# Reshaping a minibinder against an Agathobacter phosphatase

The target is a phosphatase from Agathobacter, or possibly one domain of it. Its site is a largely helical surface, bordered by strands and loops, that mixes nonpolar, polar and charged side chains.

Target sequence: MQAMFIDVDGTLSSPCYKVNGKFQIGMSDVQWADYCSKHGEDTYEWCRPVMQVKEYAMKAKEKGTKLYVLTTSGTKIETAAKRRFLDRYYAGMFDDIYAVEHDDDKVRFILKKAAELGIEPSDCELVEDTYRILLQTVTEGIKSTHITTILTGGCER

Starting binder, 78 residues: SKYAELLEKFYREAKGKSKKEAVEIMLKILDELDELDEENPVDLEGVPPNSIAYILGNKSLESNEVMLMMLDYIKAIQ

Folding the sequences together gives this model.
Amino acid sequence: MQAMFIDVDGTLSSPCYKVNGKFQIGMSDVQWADYCSKHGEDTYEWCRPVMQVKEYAMKAKEKGTKLYVLTTSGTKIETAAKRRFLDRYYAGMFDDIYAVEHDDDKVRFILKKAAELGIEPSDCELVEDTYRILLQTVTEGIKSTHITTILTGGCER
Amino acid sequence: SKYAELLEKFYREAKGKSKKEAVEIMLKILDELDELDEENPVDLEGVPPNSIAYILGNKSLESNEVMLMMLDYIKAIQ
Repeated sequence: MQAMFIDVDGTLSSPCYKVNGKFQIGMSDVQWADYCSKHGEDTYEWCRPVMQVKEYAMKAKEKGTKLYVLTTSGTKIETAAKRRFLDRYYAGMFDDIYAVEHDDDKVRFILKKAAELGIEPSDCELVEDTYRILLQTVTEGIKSTHITTILTGGCER
Repeated sequence: SKYAELLEKFYREAKGKSKKEAVEIMLKILDELDELDEENPVDLEGVPPNSIAYILGNKSLESNEVMLMMLDYIKAIQ
């Protein structure tokens, strides 16, 4: 494996958001936009790293794999908040951090980046928590890893 | 269970199909699994952060098991 692309929300970040004094993991798109507007770069302050994902990625890096963040962000403030979170818990780990506008842009981005690097889609891996995205990468020959495989240790299925 | 029935439906319909055809079948079954999870909301009270159940959120563990088994099947298609 030569390049690994890793999602933020639900993959590198365990979602945890404080809304009206209570913690929750999910929001509608309208609620999320409002939350990001109110919290700015602190949007991820209550989120925590996922240690199993960190370890999985670090093992690949030790073998020479390039590590990239590939996330869907609707706004610059959301991207900035993710960068703050990554700097806090994953400092120095990633070769680059990329944001796309829509989930469906991820497979196209990976294929374009693979071509720029002179590597094949089979030399790339996507680590994600969204099955609909992983189905797109599977059809392109990209190694497609759902987070629950990592959380269970990969030996248990 | 209804989740197990959907997994069996997937295997039956995807048997002998191409990877691309199996993906289309899985996409339809994902819609049915989403409906089941909406009818059976996950209770996250007391669930530890960083656990599979917490990270999955609105998706039940049983629903995720079905989805993962379908994905693994598709990955094994030549």

All structures and outcomes described here are computed predictions, not experimental measurements.

Initially, the binder's second helix lies against target Tyr131, Arg132, Leu135, Val138 and Thr139. Its third helix and the preceding loop reach target Ser14, Pro15, Ile25, Val50, Thr148 and Leu151, while its fourth meets target Tyr131, Ser144 and Thr148. Each step edits the best binder so far, called the incumbent, and edits carry forward only when they improve on it.

Step 1. Judged against the incumbent, editing valine 23 to alanine, isoleucine 52 to valine and leucine 68 to asparagine diminishes predicted binding. In the binder's second helix, Ala23 scarcely reaches target Leu135 and Thr139, which valine covered. In the fourth, binder Asn68 takes over Asn64's hydrogen bonds to target Tyr131 and Thr148. Reduced nonpolar contact may be the cost.

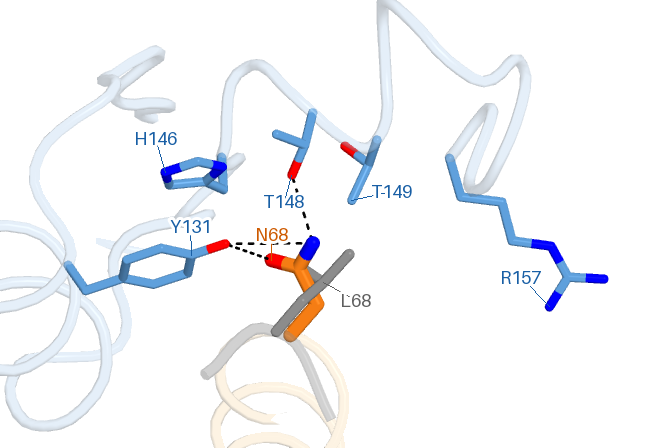
Leucine 68 to asparagine near target Tyr131 and Thr148, with the old side chain gray, the new orange and target residues blue. Each close-up shows one of several predicted models, with close polar atoms joined by dashes; the text follows the consensus of the predictions, so the two can differ.

Step 2. The predicted outcome of leucine 27 to methionine with tyrosine 54 to methionine is essentially no change. Binder Met27 keeps target Leu135 and adds Arg132. In the third helix, binder Met54 still touches target Ile25 but lacks tyrosine's hydrogen bond to the Pro15 backbone. That bond may be dispensable, or the edits may offset each other.

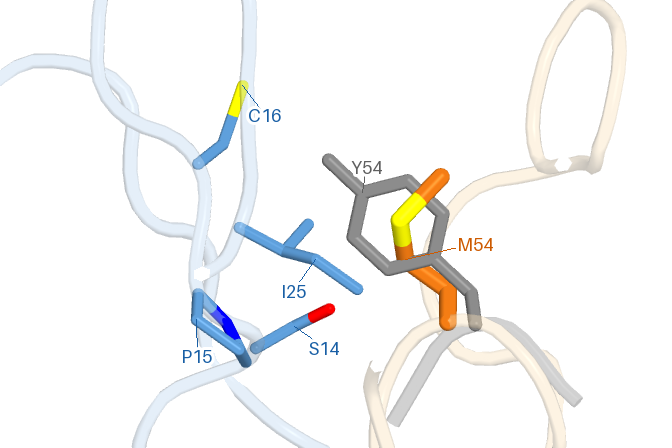
Tyrosine 54 to methionine beside target Pro15 and Ile25.

Step 3. For lysine 19 to arginine, valine 23 to isoleucine and glutamate 65 to tryptophan, the computed verdict is worse binding. Binder Arg19 retains target Val138, but Ile23 loses target Thr139 and Trp65 finds no lasting partner. Binder Asn64 also gives up its side-chain hydrogen bonds to the target. The added bulk apparently brings little useful contact.

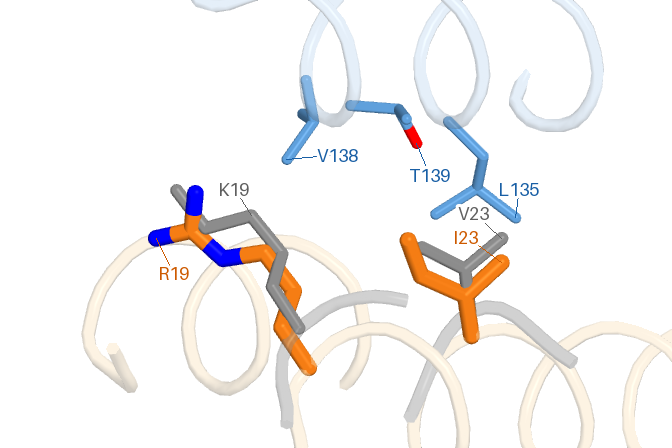
Valine 23 to isoleucine and lysine 19 to arginine near target Leu135, Val138 and Thr139.

Step 4. Against the incumbent, leucine 30 to tryptophan with asparagine 50 to arginine greatly diminishes predicted binding. In the binder's loop, Arg50 forfeits a hydrogen bond to target Ser14 and brings its positive charge near target Arg48. Binder Trp30 reaches target Tyr131, but its second-helix neighbours lose contacts. Both repulsion and crowding are plausible causes.

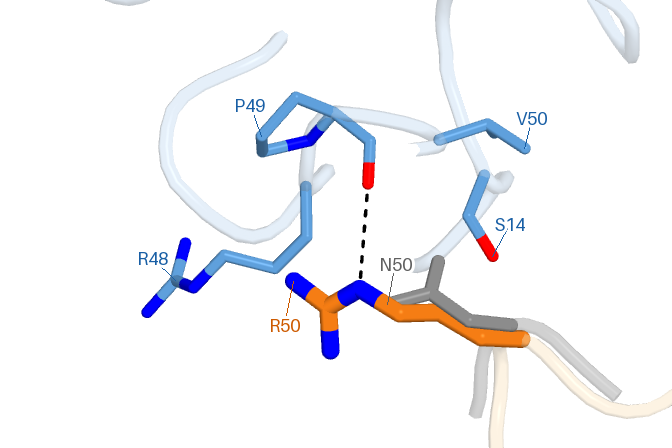
Asparagine 50 to arginine beside target Ser14 and Arg48.

Step 5. The modelled outcome of leucine 30 to valine with methionine 67 to phenylalanine is a large loss. Binder Val30 touches target Tyr131 instead of Arg132, while Phe67, in the binder's fourth helix, spreads from target Tyr131 to Leu134 and His146. Binder Asp34 loses its salt bridge to target Arg132, suggesting that the new packing disturbs the second helix.

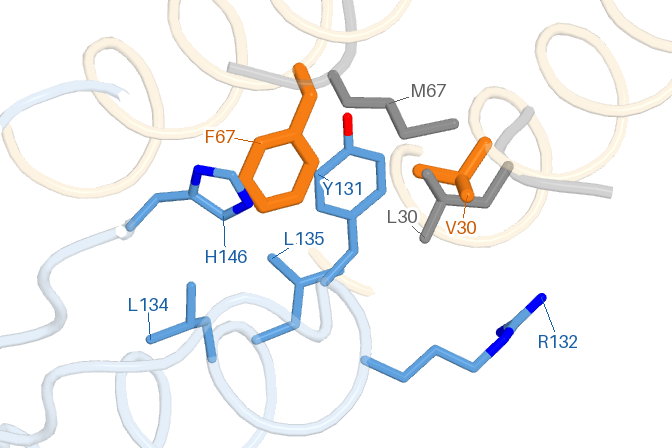
Methionine 67 to phenylalanine and leucine 30 to valine around target Tyr131, Arg132 and Leu134.

Step 6. With asparagine 50 to methionine, aspartate 72 to glutamate and lysine 75 to asparagine, the verdict is weaker predicted binding. Binder Glu72 gains a hydrogen bond to target Thr149, and binder Asn75 preserves the one to the target's Ser144 backbone. Binder Met50 touches target Ser14 without asparagine's hydrogen bond, perhaps a poor exchange beside a polar residue.

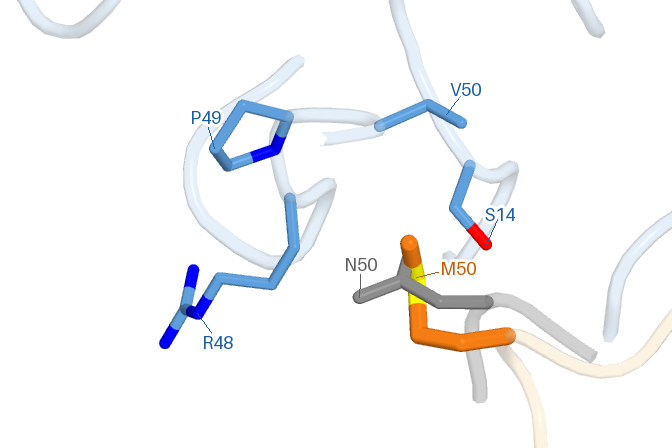
Asparagine 50 to methionine near target Ser14 and Arg48.

Step 7. Relative to the incumbent, aspartate 72 to asparagine with lysine 75 to tyrosine sharply reduces expected binding. Binder position 72 remains unengaged. Binder Tyr75 rests against target Val138 and Lys143 but abandons the Ser144 backbone, and distant binder Tyr54 loses its hydrogen bond to target Pro15. Accommodating the ring may shift the whole binder.

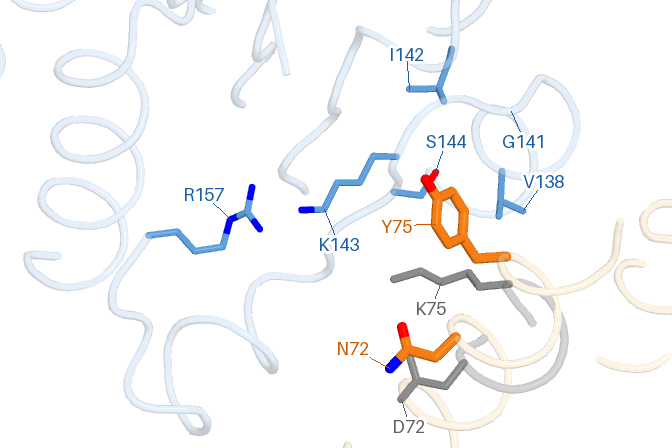
Lysine 75 to tyrosine and aspartate 72 to asparagine with target Val138, Lys143 and Ser144.

Step 8. The computed outcome of methionine 67 to arginine with leucine 68 to valine is no appreciable change. Both new side chains keep contact with target Tyr131, and the valine adds target Thr148. Binder Asn64 again loses its hydrogen bonds, so their loss need not by itself harm a design.

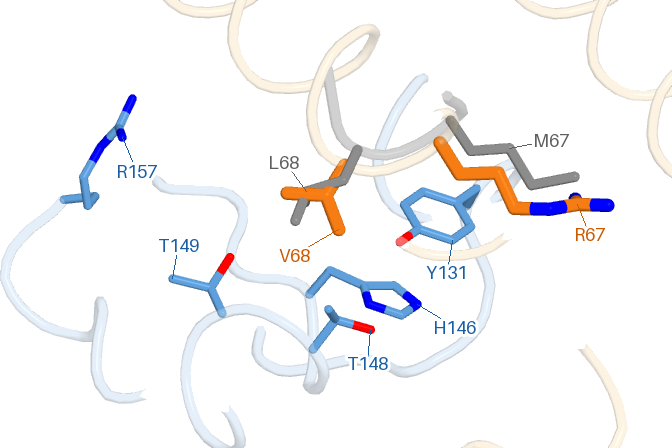
Leucine 68 to valine and methionine 67 to arginine near target Tyr131 and Thr148.

Step 9. For leucine 30 to arginine with glutamate 65 to aspartate, predicted binding holds steady. Binder Arg30 only grazes target Arg132, whose salt bridges to binder Asp31 and Asp34 disappear. Binder Asp65 turns a marginal contact with target Arg157 into a salt bridge, which may compensate.

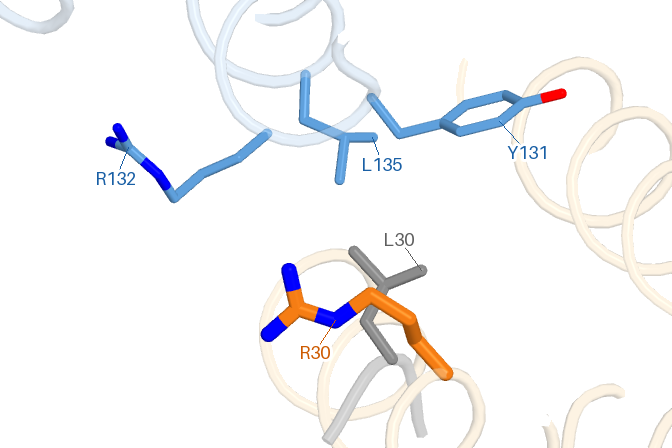
Leucine 30 to arginine beside target Tyr131, Arg132 and Leu135.

Step 10. Compared with the incumbent, lysine 19 to arginine, leucine 68 to lysine and methionine 69 to glutamine diminish modelled binding. Binder Arg19 and Lys68 merely brush target Val138 and Tyr131, respectively, where their predecessors sat snugly, and binder Gln69 has no stable partner. A charge at binder position 68 may substitute poorly for leucine beside an aromatic ring.

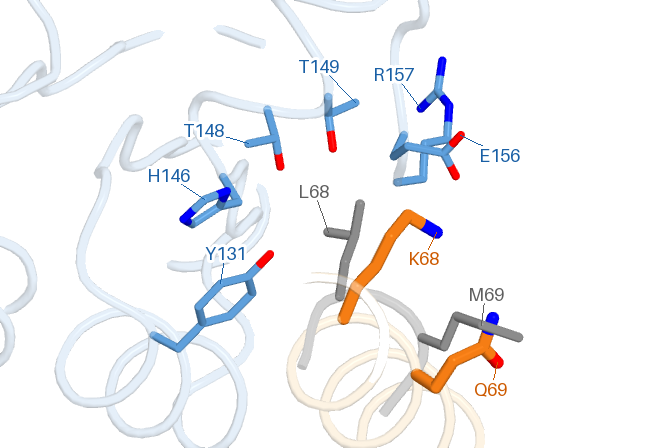
Leucine 68 to lysine and methionine 69 to glutamine with target Tyr131, Thr148 and Arg157.

Step 11. The predicted outcome of aspartate 34 to glutamate with tyrosine 54 to tryptophan is an improvement. Binder Glu34 maintains the salt bridge to target Arg132. Binder Trp54 keeps the hydrogen bond to the target's Pro15 backbone and the contact with Ile25, while adding Cys16. The indole plausibly helps by combining a hydrogen-bond donor with a broader surface, though glutamate's reach may also contribute. Both edits enter the incumbent.

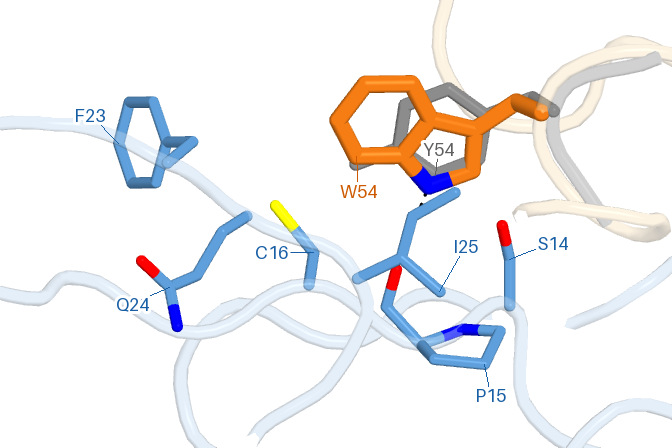
Tyrosine 54 to tryptophan among target Pro15, Cys16 and Ile25.

Step 12. For leucine 30 to glutamate, leucine 44 to tyrosine and methionine 67 to tyrosine, the computed verdict is much worse binding. Binder Glu30 forms a salt bridge with target Arg132, but binder Glu34 loses its own. The tyrosines simply inherit contacts with target Ile25 and Tyr131. Leucine's nonpolar contact thus seems to be surrendered for no net gain in charge pairing.

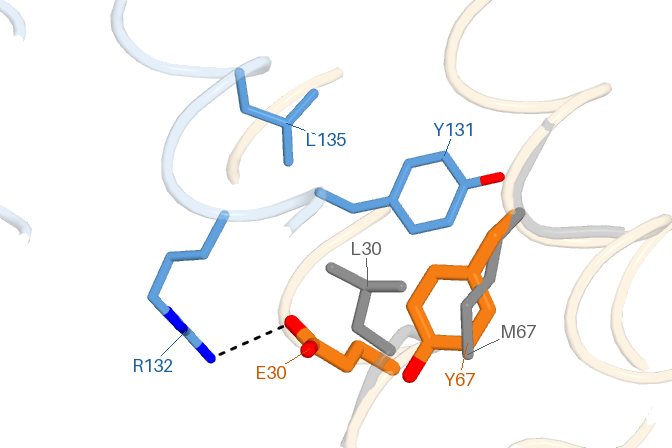
Leucine 30 to glutamate and methionine 67 to tyrosine near target Tyr131 and Arg132.

Step 13. Judged against the incumbent, leucine 30 to glutamate, glutamate 65 to aspartate and lysine 75 to glutamate lower predicted binding. Binder Glu75 retains target Val138 and the hydrogen bond to the Ser144 backbone, while binder position 65 stays unengaged. This time binder Glu30 leaves target Arg132, and binder Val23 and Met26 shed contacts, suggesting a loosened second helix.

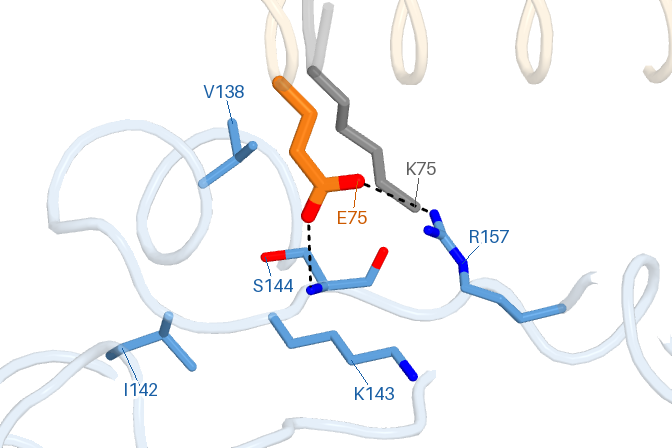
Lysine 75 to glutamate beside target Val138 and Ser144.

Step 14. The modelled outcome of isoleucine 55 to glutamine with methionine 67 to tyrosine is a loss. In the third helix, binder Gln55 keeps target Val50 and exchanges Gly10 for Ser14. Binder Tyr67 stays against target Tyr131, which loses packing from binder Met26 and Asn64. An amide may suit the nonpolar valine poorly, or the new ring may crowd its neighbours.

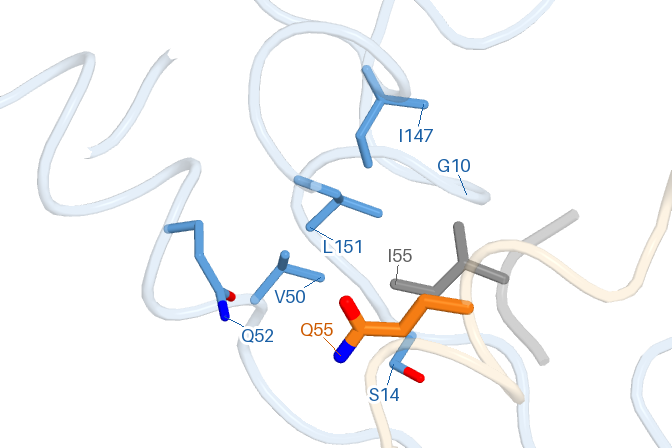
Isoleucine 55 to glutamine near target Gly10, Ser14 and Val50.

Step 15. For leucine 6 to lysine, methionine 67 to arginine and leucine 71 to phenylalanine, the verdict is improved predicted binding. Where binder Leu71 met only target Tyr131, the phenylalanine also reaches target Leu134, Leu135, Val138 and Ser144. Binder Lys6 lies outside the interface, and binder Arg67 keeps target Tyr131. Filling this largely nonpolar patch is the likeliest explanation, although that edit is not tested alone. All three edits enter the incumbent.

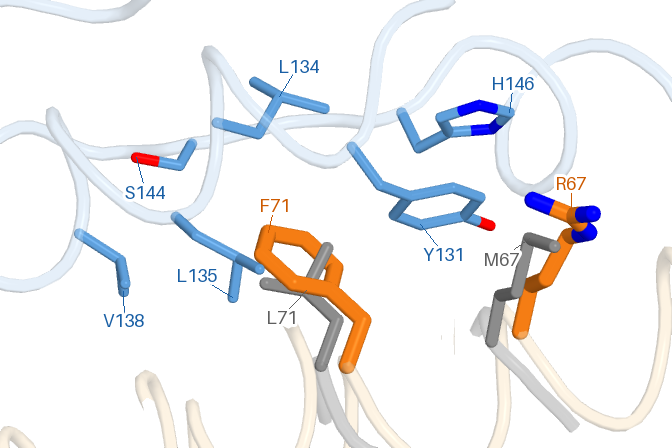
Leucine 71 to phenylalanine and methionine 67 to arginine among target Tyr131, Leu134, Leu135 and Val138.

Step 16. Against the incumbent, valine 23 to isoleucine with aspartate 31 to glutamate confers little change in expected binding. Binder Ile23 keeps target Leu135 but loses Thr139. Target Arg132 loses both its salt bridge to binder position 31 and its contact with binder Leu30. The contacts do not explain why these losses are tolerated.

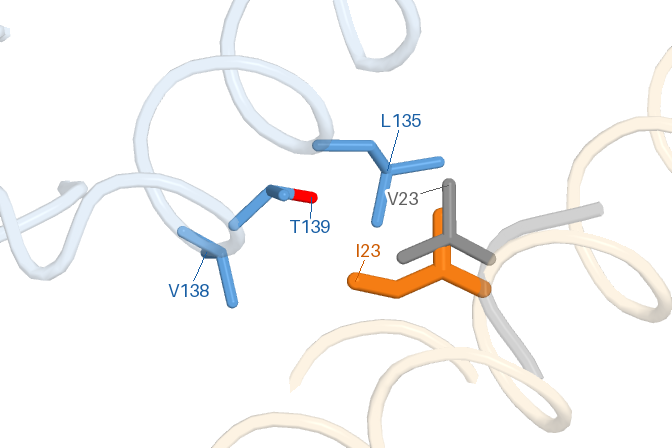
Valine 23 to isoleucine beside target Leu135 and Thr139.

Step 17. The computed outcome of leucine 30 to methionine with leucine 56 to aspartate is a large loss. Binder Met30 retains target Arg132 and adds Tyr131. Binder Asp56, however, comes away from target Leu151, as does binder Ile55. A carboxylate facing that nonpolar side chain is the more probable cause.

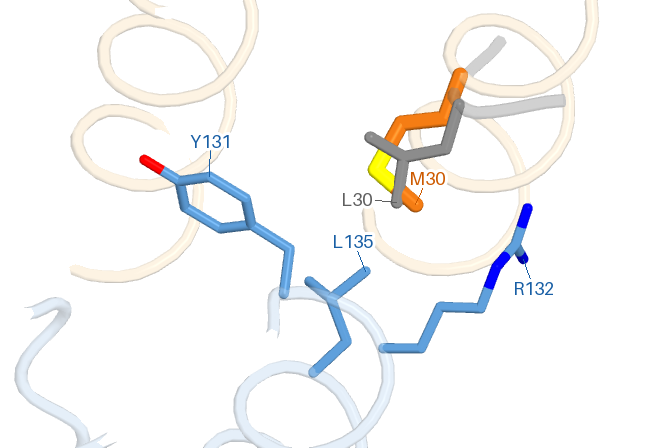
Leucine 30 to methionine near target Tyr131 and Arg132.

Step 18. With asparagine 50 to aspartate, arginine 67 to leucine and leucine 68 to asparagine, predicted binding stays about level. Binder Asp50 gives up target Ser14 but remains beside the oppositely charged Arg48. Binder Leu67 keeps target Tyr131, and binder Asn68 hydrogen-bonds to target Thr148, while binder Lys75 loses its bond to target Ser144. The polar gains and losses may balance.

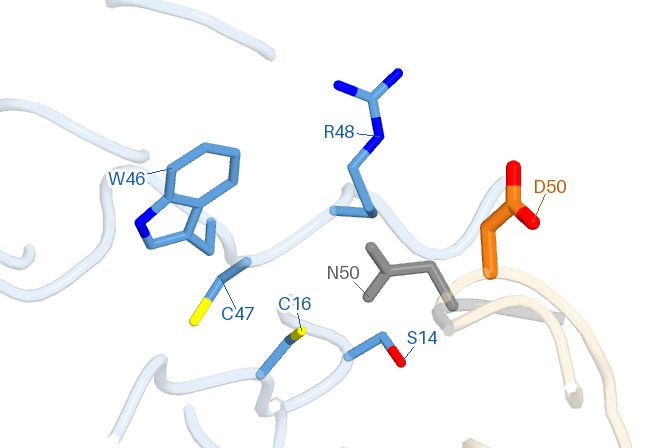
Asparagine 50 to aspartate beside target Ser14 and Arg48.

The best design is the incumbent from step 15, predicted to bind far better than the start, with a confidently modelled interface. It carries leucine 6 to lysine, aspartate 34 to glutamate, tyrosine 54 to tryptophan, methionine 67 to arginine and leucine 71 to phenylalanine.

Final sequence: SKYAEKLEKFYREAKGKSKKEAVEIMLKILDELEELDEENPVDLEGVPPNSIAWILGNKSLESNEVRLMMFDYIKAIQ

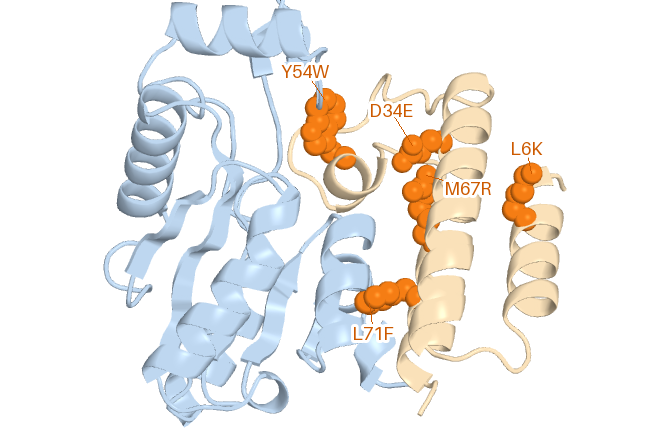
The final complex, with the target pale blue, the binder pale orange and side chains that differ from the start as orange spheres.

The predictions favor large aromatic side chains at two binder positions. Phenylalanine at 71 covers the patch around target Tyr131, Leu134, Leu135 and Val138. Tryptophan at 54 hydrogen-bonds to the target's Pro15 backbone and, in the final complex, lies along target Phe23, Gln24 and Ile25. Nonpolar support comes from binder positions 23, 26 and 27 against target Leu135, and from binder 55 and 56 against target Leu151.

Around target Arg132, the favored binder has leucine at 30 and acids at 31 and 34, though the salt bridge from 31 appears dispensable. Binder position 50 suits a small polar or acidic residue, 67 accepts methionine, arginine or leucine, 68 tolerates modest uncharged side chains, and 75 is best left as lysine.

Because every step combines edits, the cautions are inferences. The predictions disfavor binders with positive charge at 50 or 68, polar replacements at 55 or 56, aromatic rings at 67 or 75, arginine at 19, or most substitutes for leucine at 30.